Antibody substitutions against ribosomal protein bL21

The surface this antibody Fv covers on large ribosomal subunit protein bL21 is a stretch of β-strands and the loops beside them. It includes a hydrophobic patch of phenylalanine and valine, some exposed backbone, several acidic residues and a cluster of lysine and arginine.

Target sequence: MYAIVKTGGKQYKVAEGDFVKVEKIEGEPGSSVALTPILLVDGADVTTKAADLAKVSVTAEIVEAVKGPKIKILKYKNKTGYKKRQGHRQQLTVLKITGIK

Starting Fv: VH: QVQLVQSGAEVKKPGASVKVSCKASGYTFTSKLMNWVRQATGQGLEWMGWILPGSGLTGYAQKFQGRVTMTRNTSISTAYMELSSLRSEDTAVYYCARLAMGYYDEHDDYWGQGTTVTVSS VL: QSVLTQPPSVSAAPGQKVTISCSGSSSNIGDDGVSWYQQLPGTAPKLLIYDDDDRASGIPDRFSGSKSGTSATLGITGLQTGDEADYYCGTLEIGFEALAVFGGGTKLTVL

Co-folded model of the target and the binder:
Amino acid sequence: MYAIVKTGGKQYKVAEGDFVKVEKIEGEPGSSVALTPILLVDGADVTTKAADLAKVSVTAEIVEAVKGPKIKILKYKNKTGYKKRQGHRQQLTVLKITGIK
Amino acid sequence: QVQLVQSGAEVKKPGASVKVSCKASGYTFTSKLMNWVRQATGQGLEWMGWILPGSGLTGYAQKFQGRVTMTRNTSISTAYMELSSLRSEDTAVYYCARLAMGYYDEHDDYWGQGTTVTVSS
Amino acid sequence: QSVLTQPPSVSAAPGQKVTISCSGSSSNIGDDGVSWYQQLPGTAPKLLIYDDDDRASGIPDRFSGSKSGTSATLGITGLQTGDEADYYCGTLEIGFEALAVFGGGTKLTVL
Repeated sequence: MYAIVKTGGKQYKVAEGDFVKVEKIEGEPGSSVALTPILLVDGADVTTKAADLAKVSVTAEIVEAVKGPKIKILKYKNKTGYKKRQGHRQQLTVLKITGIK
Repeated sequence: QVQLVQSGAEVKKPGASVKVSCKASGYTFTSKLMNWVRQATGQGLEWMGWILPGSGLTGYAQKFQGRVTMTRNTSISTAYMELSSLRSEDTAVYYCARLAMGYYDEHDDYWGQGTTVTVSS
Repeated sequence: QSVLTQPPSVSAAPGQKVTISCSGSSSNIGDDGVSWYQQLPGTAPKLLIYDDDDRASGIPDRFSGSKSGTSATLGITGLQTGDEADYYCGTLEIGFEALAVFGGGTKLTVL
């Protein structure tokens, strides 16, 4: 059984016991958070209707804040045409999926 | 100053268990992962697992699954690693560590002094 | 066996430079920041580099890190006899489980 959840404008496939890196979520390590399911798959059963998904609870625990891969960022300095490449790392949160019910 | 102070050396027989302690100071114990890493003489570093002291959540390396238990006592800021069914191959130095490895806002590691565990008949 | 592959040894003369490689996969080095550690005999490992290329506190700029795809590299210039040590790479592997992984280690000899 797995769900597709949406958080921070991105979608993630999750199953109970999984660890996932998601867009930053505010909260202390050890805190519980709820994730919004947009799809549930249980064997052959697929739940897509909003009314049915409202009965589905996806819970997770915040494990730690991490950085994502470095992304090359091309910067222009105001209308001068100057280019500068920089390393940038997104702030992400590691979650453990504690339940899908 | 962050400090991790471990319990003293242990000598055990095969089949016994060992429980190593790691007392933390200089930071909020409940908010950071505590890792356990061991190293046999002349060998590389071997990650064993972590505990999140605030919740007690753990993650163990597959090799140690079923033999290792990581716990903590938050009132005395102390983490514990217990390894059961000891074998001679478990002879190693055992470290507790706060690892920076990829984590946000971690720019330094902190390692305990190490605890030597010797398993002999 | 180590998930991260390092050469077992490297050597060079004082004043020269060496590189130490660390090969992994898209699920570890490709997705997560790489750290490098120096271990002098009889001591705990010491962090040199975190987040691929950032130096830990107090580490001189003759130590550098880089990453390309699923491989990472530690560079050491101006070798000193005190640099003779074991060097480990490490990173996270987050997915079905949350794991830390280390390379097998590289012994640096300064001749």

All structures, and the direction of every change in binding, come from computation and have not been checked by experiment. Numbering runs sequentially along each chain. Antibody residues are marked heavy or light, and unmarked residues belong to the target. Each design is compared with the reference, the best design so far, which is initially the starting Fv.

Heavy G54A, in CDR-H2, is predicted to make binding stronger. The glycine has no stable contact, while the alanine just reaches P29 and G30. That is little contact to explain a gain, so a stiffer loop may also contribute. The alanine joins the reference.

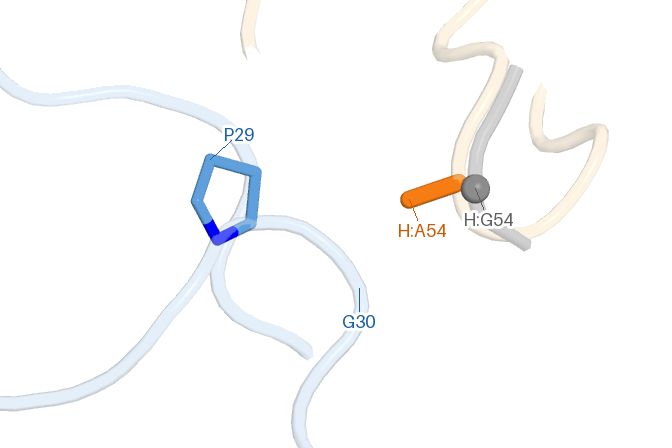
Heavy G54A beside P29 and G30, with the old side chain gray, the new one orange and target residues blue. The close-ups each come from a single predicted structure, whose polar contacts are dashed; the text goes by what most predictions agree on, which may be fewer bonds.

Light G95Q, in CDR-L3, hinders binding in the model. The glycine makes a backbone-to-backbone hydrogen bond with F19, whereas glutamine makes no lasting contact. Light E97 comes to rest against F19, apparently without making up the loss, and the glycine stays.

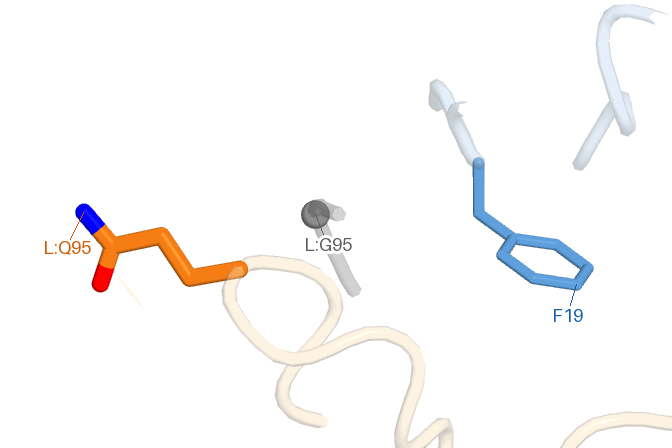
Light G95Q with target F19.

The light G95A variant is predicted to bind less avidly than the reference. Even a methyl group costs the backbone bond: alanine only brushes F19, and light A98 loses its packing there, although light D51 gains a hydrogen bond to K70. Glycine is kept, and probably permits a backbone shape that neither replacement adopts easily.

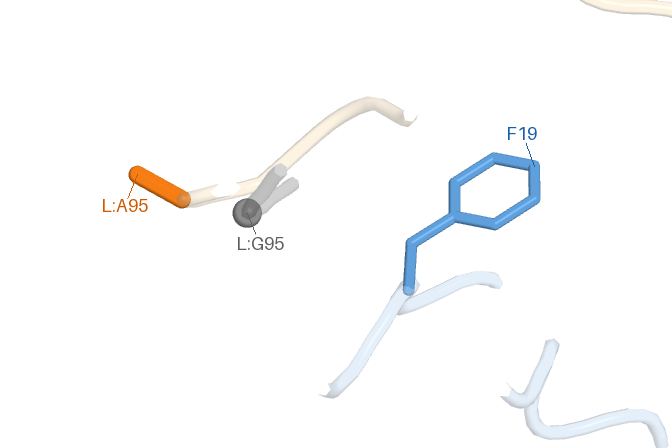
Light G95A with target F19.

On this prediction, heavy L33Y in CDR-H1 would make binding much weaker. Leucine sits against V63 in the hydrophobic patch. With tyrosine the complex cannot be placed reliably, so crowding by the larger ring is only a guess. Leucine stays.

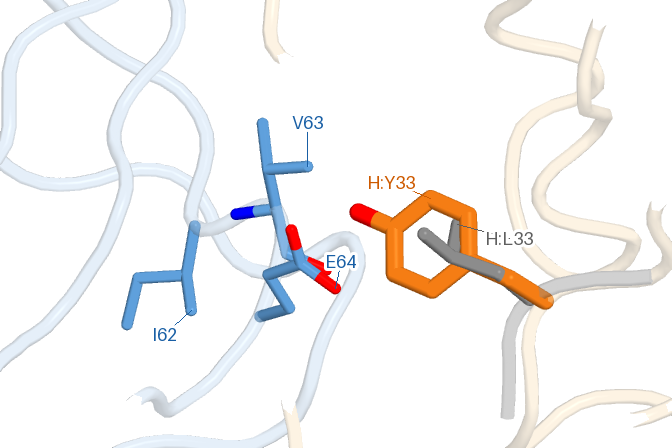
Heavy L33Y with target I62, V63 and E64.

Heavy Y104D, in CDR-H3, is computed to be roughly binding-neutral. Tyrosine lies against A65, V66, K67 and Q91, and aspartate holds none of these contacts. The ring therefore seems to bring little net benefit despite all it touches. The reference is unchanged.

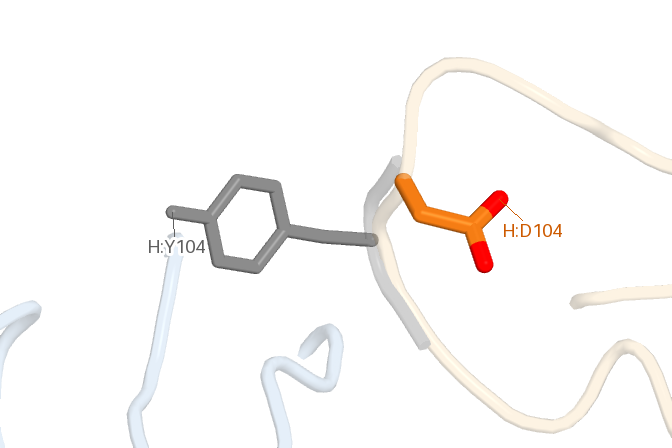
Heavy Y104D, with the old binder laid onto the new pose and no target residue near enough to draw.

The light I94V variant, in CDR-L3, is expected to bind less avidly than the reference. Isoleucine rests on F19 and K21. Valine touches these as well as V20 and V94, and light D51 gains a hydrogen bond to K70, so the contacts do not explain the loss. Isoleucine, which may fill the space better, is retained.

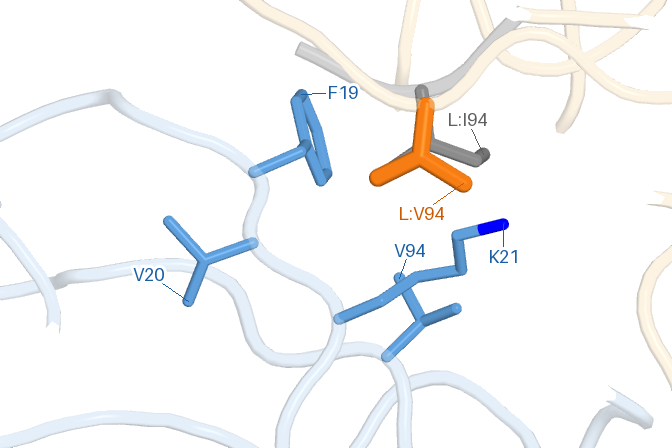
Light I94V with target F19, V20, K21 and V94.

Light F96K, in the same loop, would make binding stronger on this prediction. Phenylalanine only grazes G17, D18 and F19, while lysine forms a salt bridge with D18. Either the charge pair or the removal of a poorly buried ring could account for the gain. Lysine is carried forward.

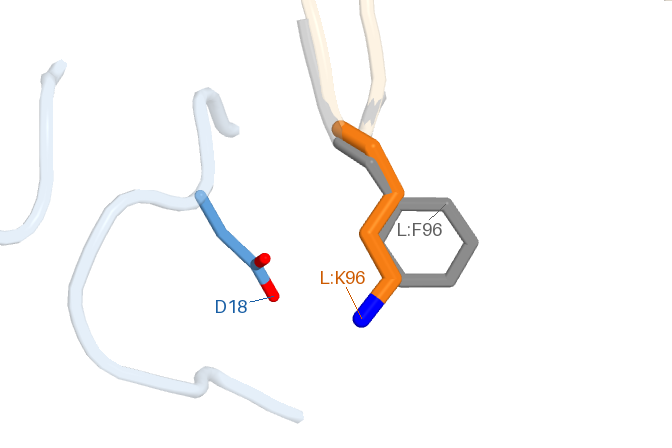
Light F96K with target D18.

For this binder, heavy G102W in CDR-H3 greatly hinders predicted binding. The glycine backbone bonds to the backbone of K67. Tryptophan loses that bond and merely skims E64, A65 and V66, suggesting that its bulk displaces the loop. A new hydrogen bond from heavy Y104 to K67 does not rescue it, and glycine remains.

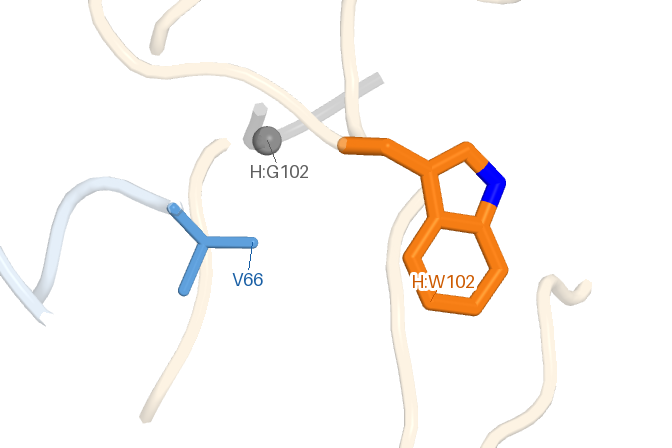
Heavy G102W near V66, with the old binder laid onto the new pose.

The heavy L52K variant, in CDR-H2, is expected to bind far less avidly than the reference. Leucine lies against P29 and V63, and the lysine design has no dependable pose. A charge is presumably unwelcome on this nonpolar surface, and the substitution is dropped.

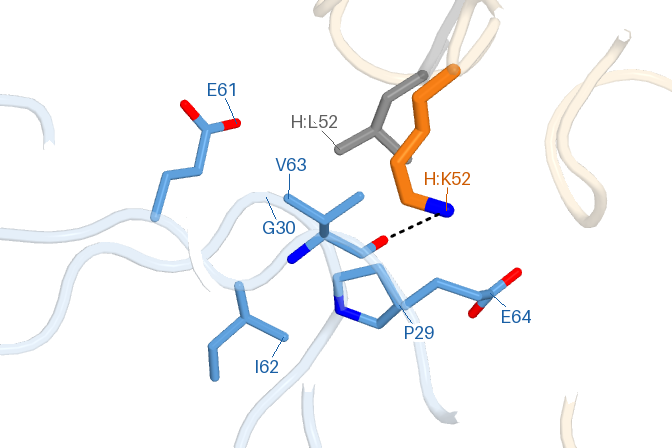
Heavy L52K with target P29, G30 and E61 through E64.

Light A98L, in CDR-L3, is predicted to strengthen binding. Both residues contact F19, but leucine can plausibly cover more of the ring. The gain comes even though heavy W50 loses its contact with V63. Leucine enters the reference.

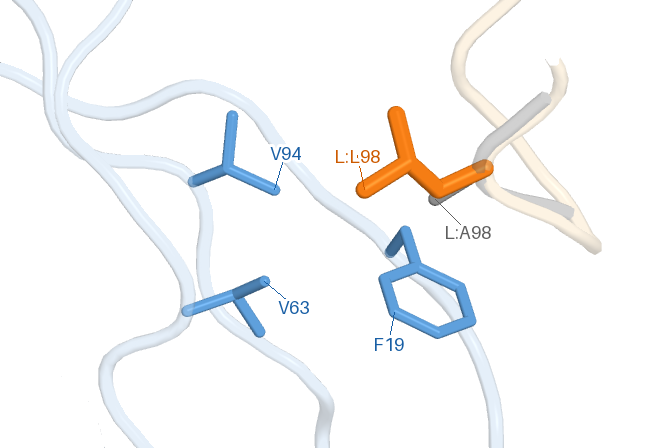
Light A98L with target F19, V63 and V94.

Light K96S is about binding-neutral in the model. Serine gives up the salt bridge to D18 and has only glancing contact with G17, D18 and F19. Since it does about as well as lysine, the earlier gain probably owes more to removing phenylalanine than to pairing charges. The reference keeps lysine.

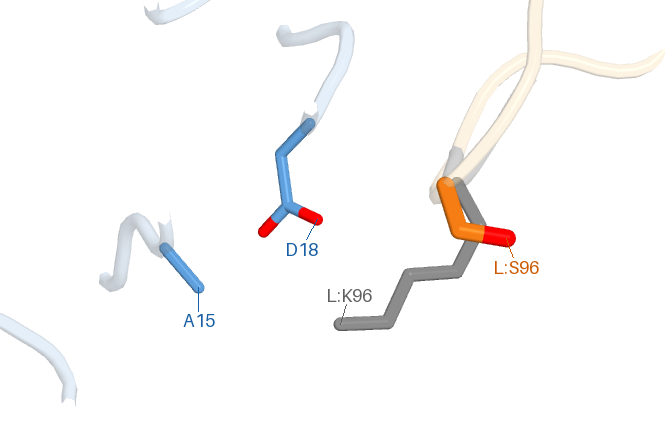
Light K96S with target A15 and D18.

The heavy S55Y variant, in CDR-H2, is expected to bind far less avidly than the reference. Serine hydrogen-bonds to E61, whereas tyrosine just leans against it, and a ring is probably a poor exchange for a well-placed hydroxyl beside a carboxylate. Light I94 picks up a contact with target V94, but serine stays.

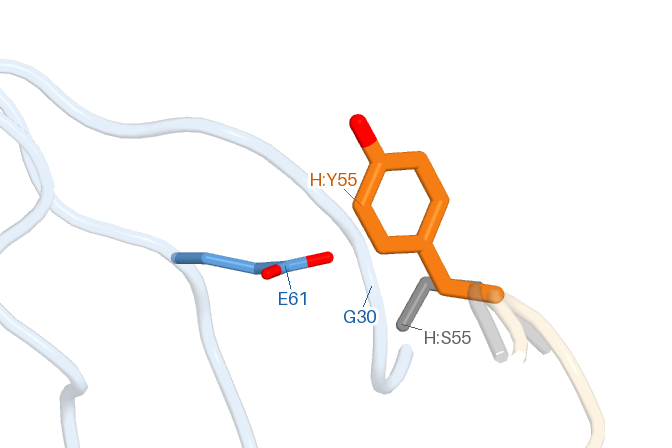
Heavy S55Y with target G30 and E61.

On this prediction, heavy L52V would make binding weaker. Valine touches P29 and V63 as leucine does, and heavy W50 even regains V63, so the contacts offer no clear cause. The shorter, β-branched side chain may fit less snugly, and it is not adopted.

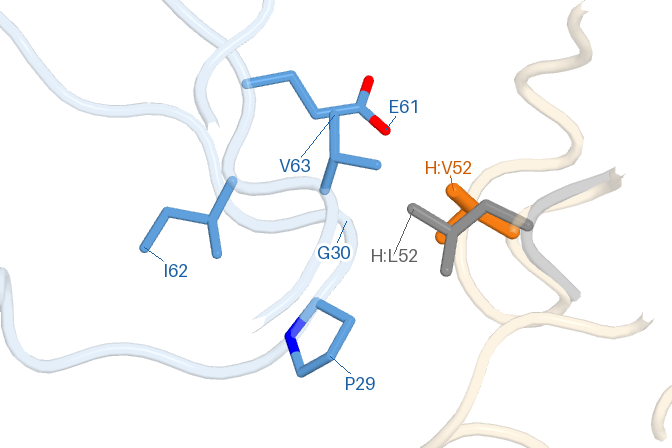
Heavy L52V with target P29, G30 and E61 through V63.

Heavy L52N severely hinders modelled binding. Asparagine is close to leucine in size, yet in place of the packing on P29 and V63 there is no trustworthy pose. Taken with lysine and valine, this suggests the position needs hydrophobicity first and leucine's shape second. Leucine is retained.

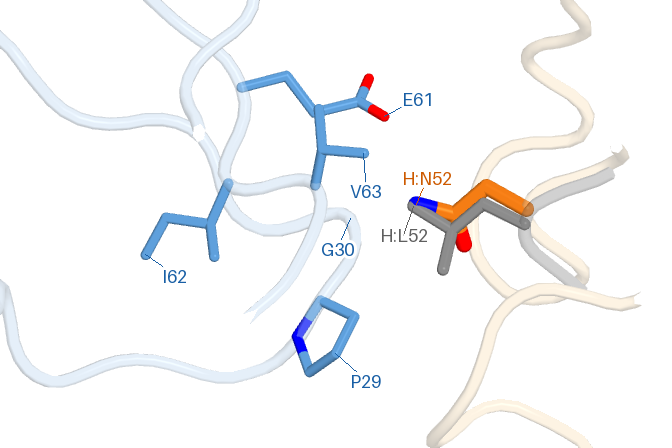
Heavy L52N with target P29, G30 and E61 through V63.

The heavy G102F variant is predicted to bind less avidly than the reference. Phenylalanine settles against E64, heavy Y104 gains a hydrogen bond to K67, and light K96 packs against D18. As with tryptophan, however, the glycine's backbone bond to K67 is gone, which seems to outweigh the additions. Glycine stays.

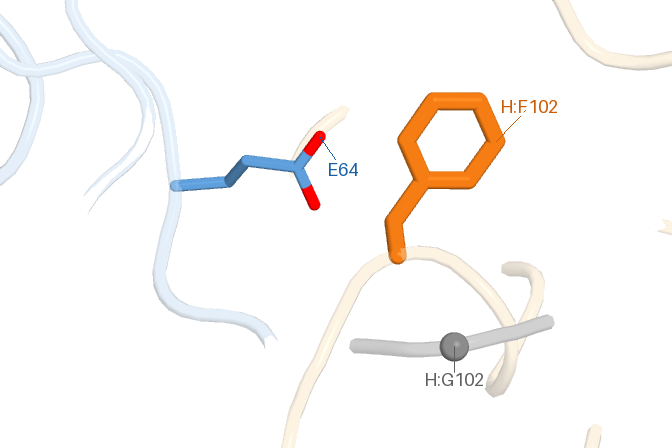
Heavy G102F near E64, with the old binder laid onto the new pose.

Heavy W50I, in CDR-H2, is predicted to weaken binding. Tryptophan reaches F19, while the smaller isoleucine has no consistent contact with the target. Heavy L57 now touches F19 but apparently cannot replace the broad indole ring, so tryptophan is kept.

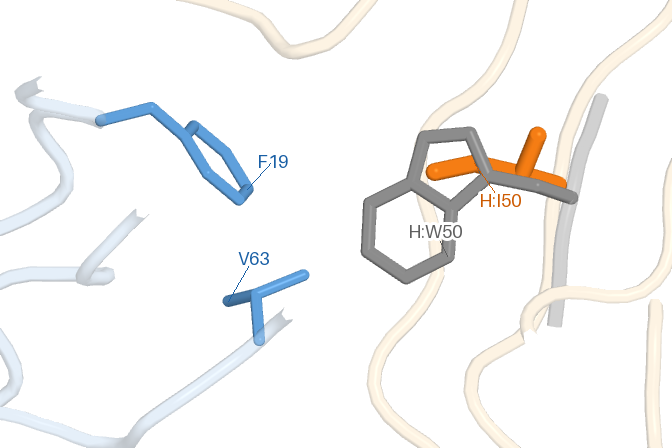
Heavy W50I with target F19 and V63.

For this binder, heavy Y104S helps computed binding. Tyrosine has a backbone bond to A65 and lies along A65, V66, K67 and Q91, whereas serine scarcely reaches K67. Its neighbor, heavy Y103, leaves E64, bonds backbone to backbone with K67 and packs against K67 and P69. Meanwhile light D51 loses its packing on K67 and light D52 its salt bridge to R89. A small residue may let the loop settle more favorably, though size cannot be the whole story: aspartate brings no gain in the earlier reference, perhaps because of its charge. Serine is carried forward.

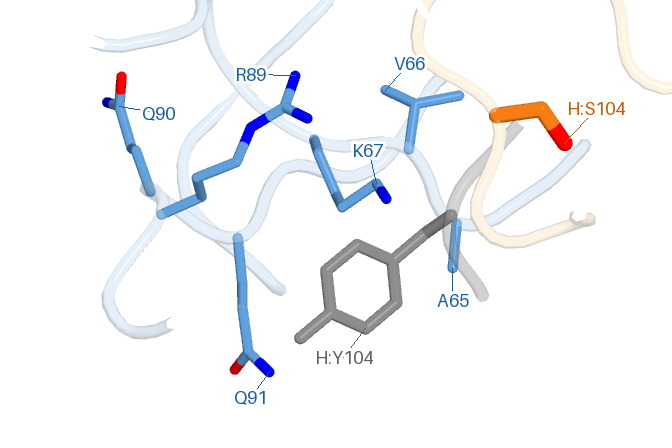
Heavy Y104S with target A65 through K67 and R89 through Q91.

The heavy S31Y variant, in CDR-H1, is expected to bind about as well as the reference. Serine only brushes P29, while tyrosine packs against E28 and hydrogen-bonds to it. Heavy D105 loses its contact with A65, which may cancel the benefit. The reference keeps serine.

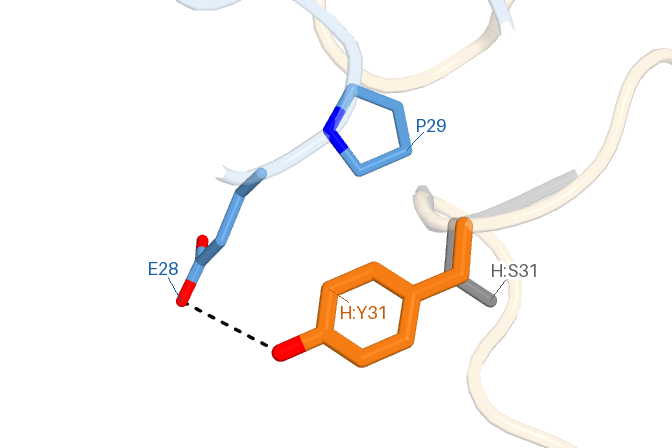
Heavy S31Y with target E28 and P29.

The best design overall carries heavy G54A/Y104S and light F96K/A98L. It is predicted to bind far better than the starting Fv, and its interface is modelled with confidence.

Final Fv: VH: QVQLVQSGAEVKKPGASVKVSCKASGYTFTSKLMNWVRQATGQGLEWMGWILPASGLTGYAQKFQGRVTMTRNTSISTAYMELSSLRSEDTAVYYCARLAMGYSDEHDDYWGQGTTVTVSS VL: QSVLTQPPSVSAAPGQKVTISCSGSSSNIGDDGVSWYQQLPGTAPKLLIYDDDDRASGIPDRFSGSKSGTSATLGITGLQTGDEADYYCGTLEIGKELLAVFGGGTKLTVL

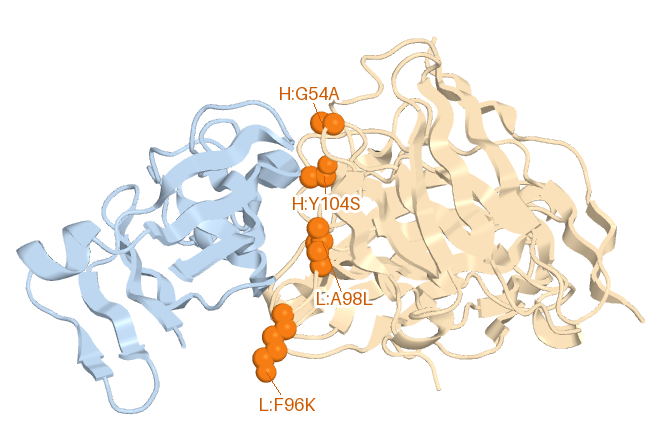
The final complex, with the target pale blue, the binder pale orange and the side chains that differ from the start as orange spheres.

The predictions favor a binder that covers F19, V63 and P29 with well-fitted hydrophobic side chains: leucine at heavy 33, heavy 52 and light 98, tryptophan at heavy 50 and isoleucine at light 94. They also favor backbone hydrogen bonds to F19, from light G95, and to K67, from heavy G102 or, once heavy 104 is serine, from heavy Y103. Around this core they prefer alanine at heavy 54, serine at heavy 55 facing E61, a small neutral residue at heavy 104 and a polar one at light 96. Light D32, D51, D53 and D54 pair with the basic K21, K67, K70 and R89 in the final model, although no substitution tests them.

The predictions disfavor side chains in place of light G95, aromatic rings at heavy 33, 55 and 102, polar or charged residues at heavy 52, and smaller side chains at heavy 50, heavy 52 and light 94. On this surface they reward close fit and backbone pairing more reliably than added contacts.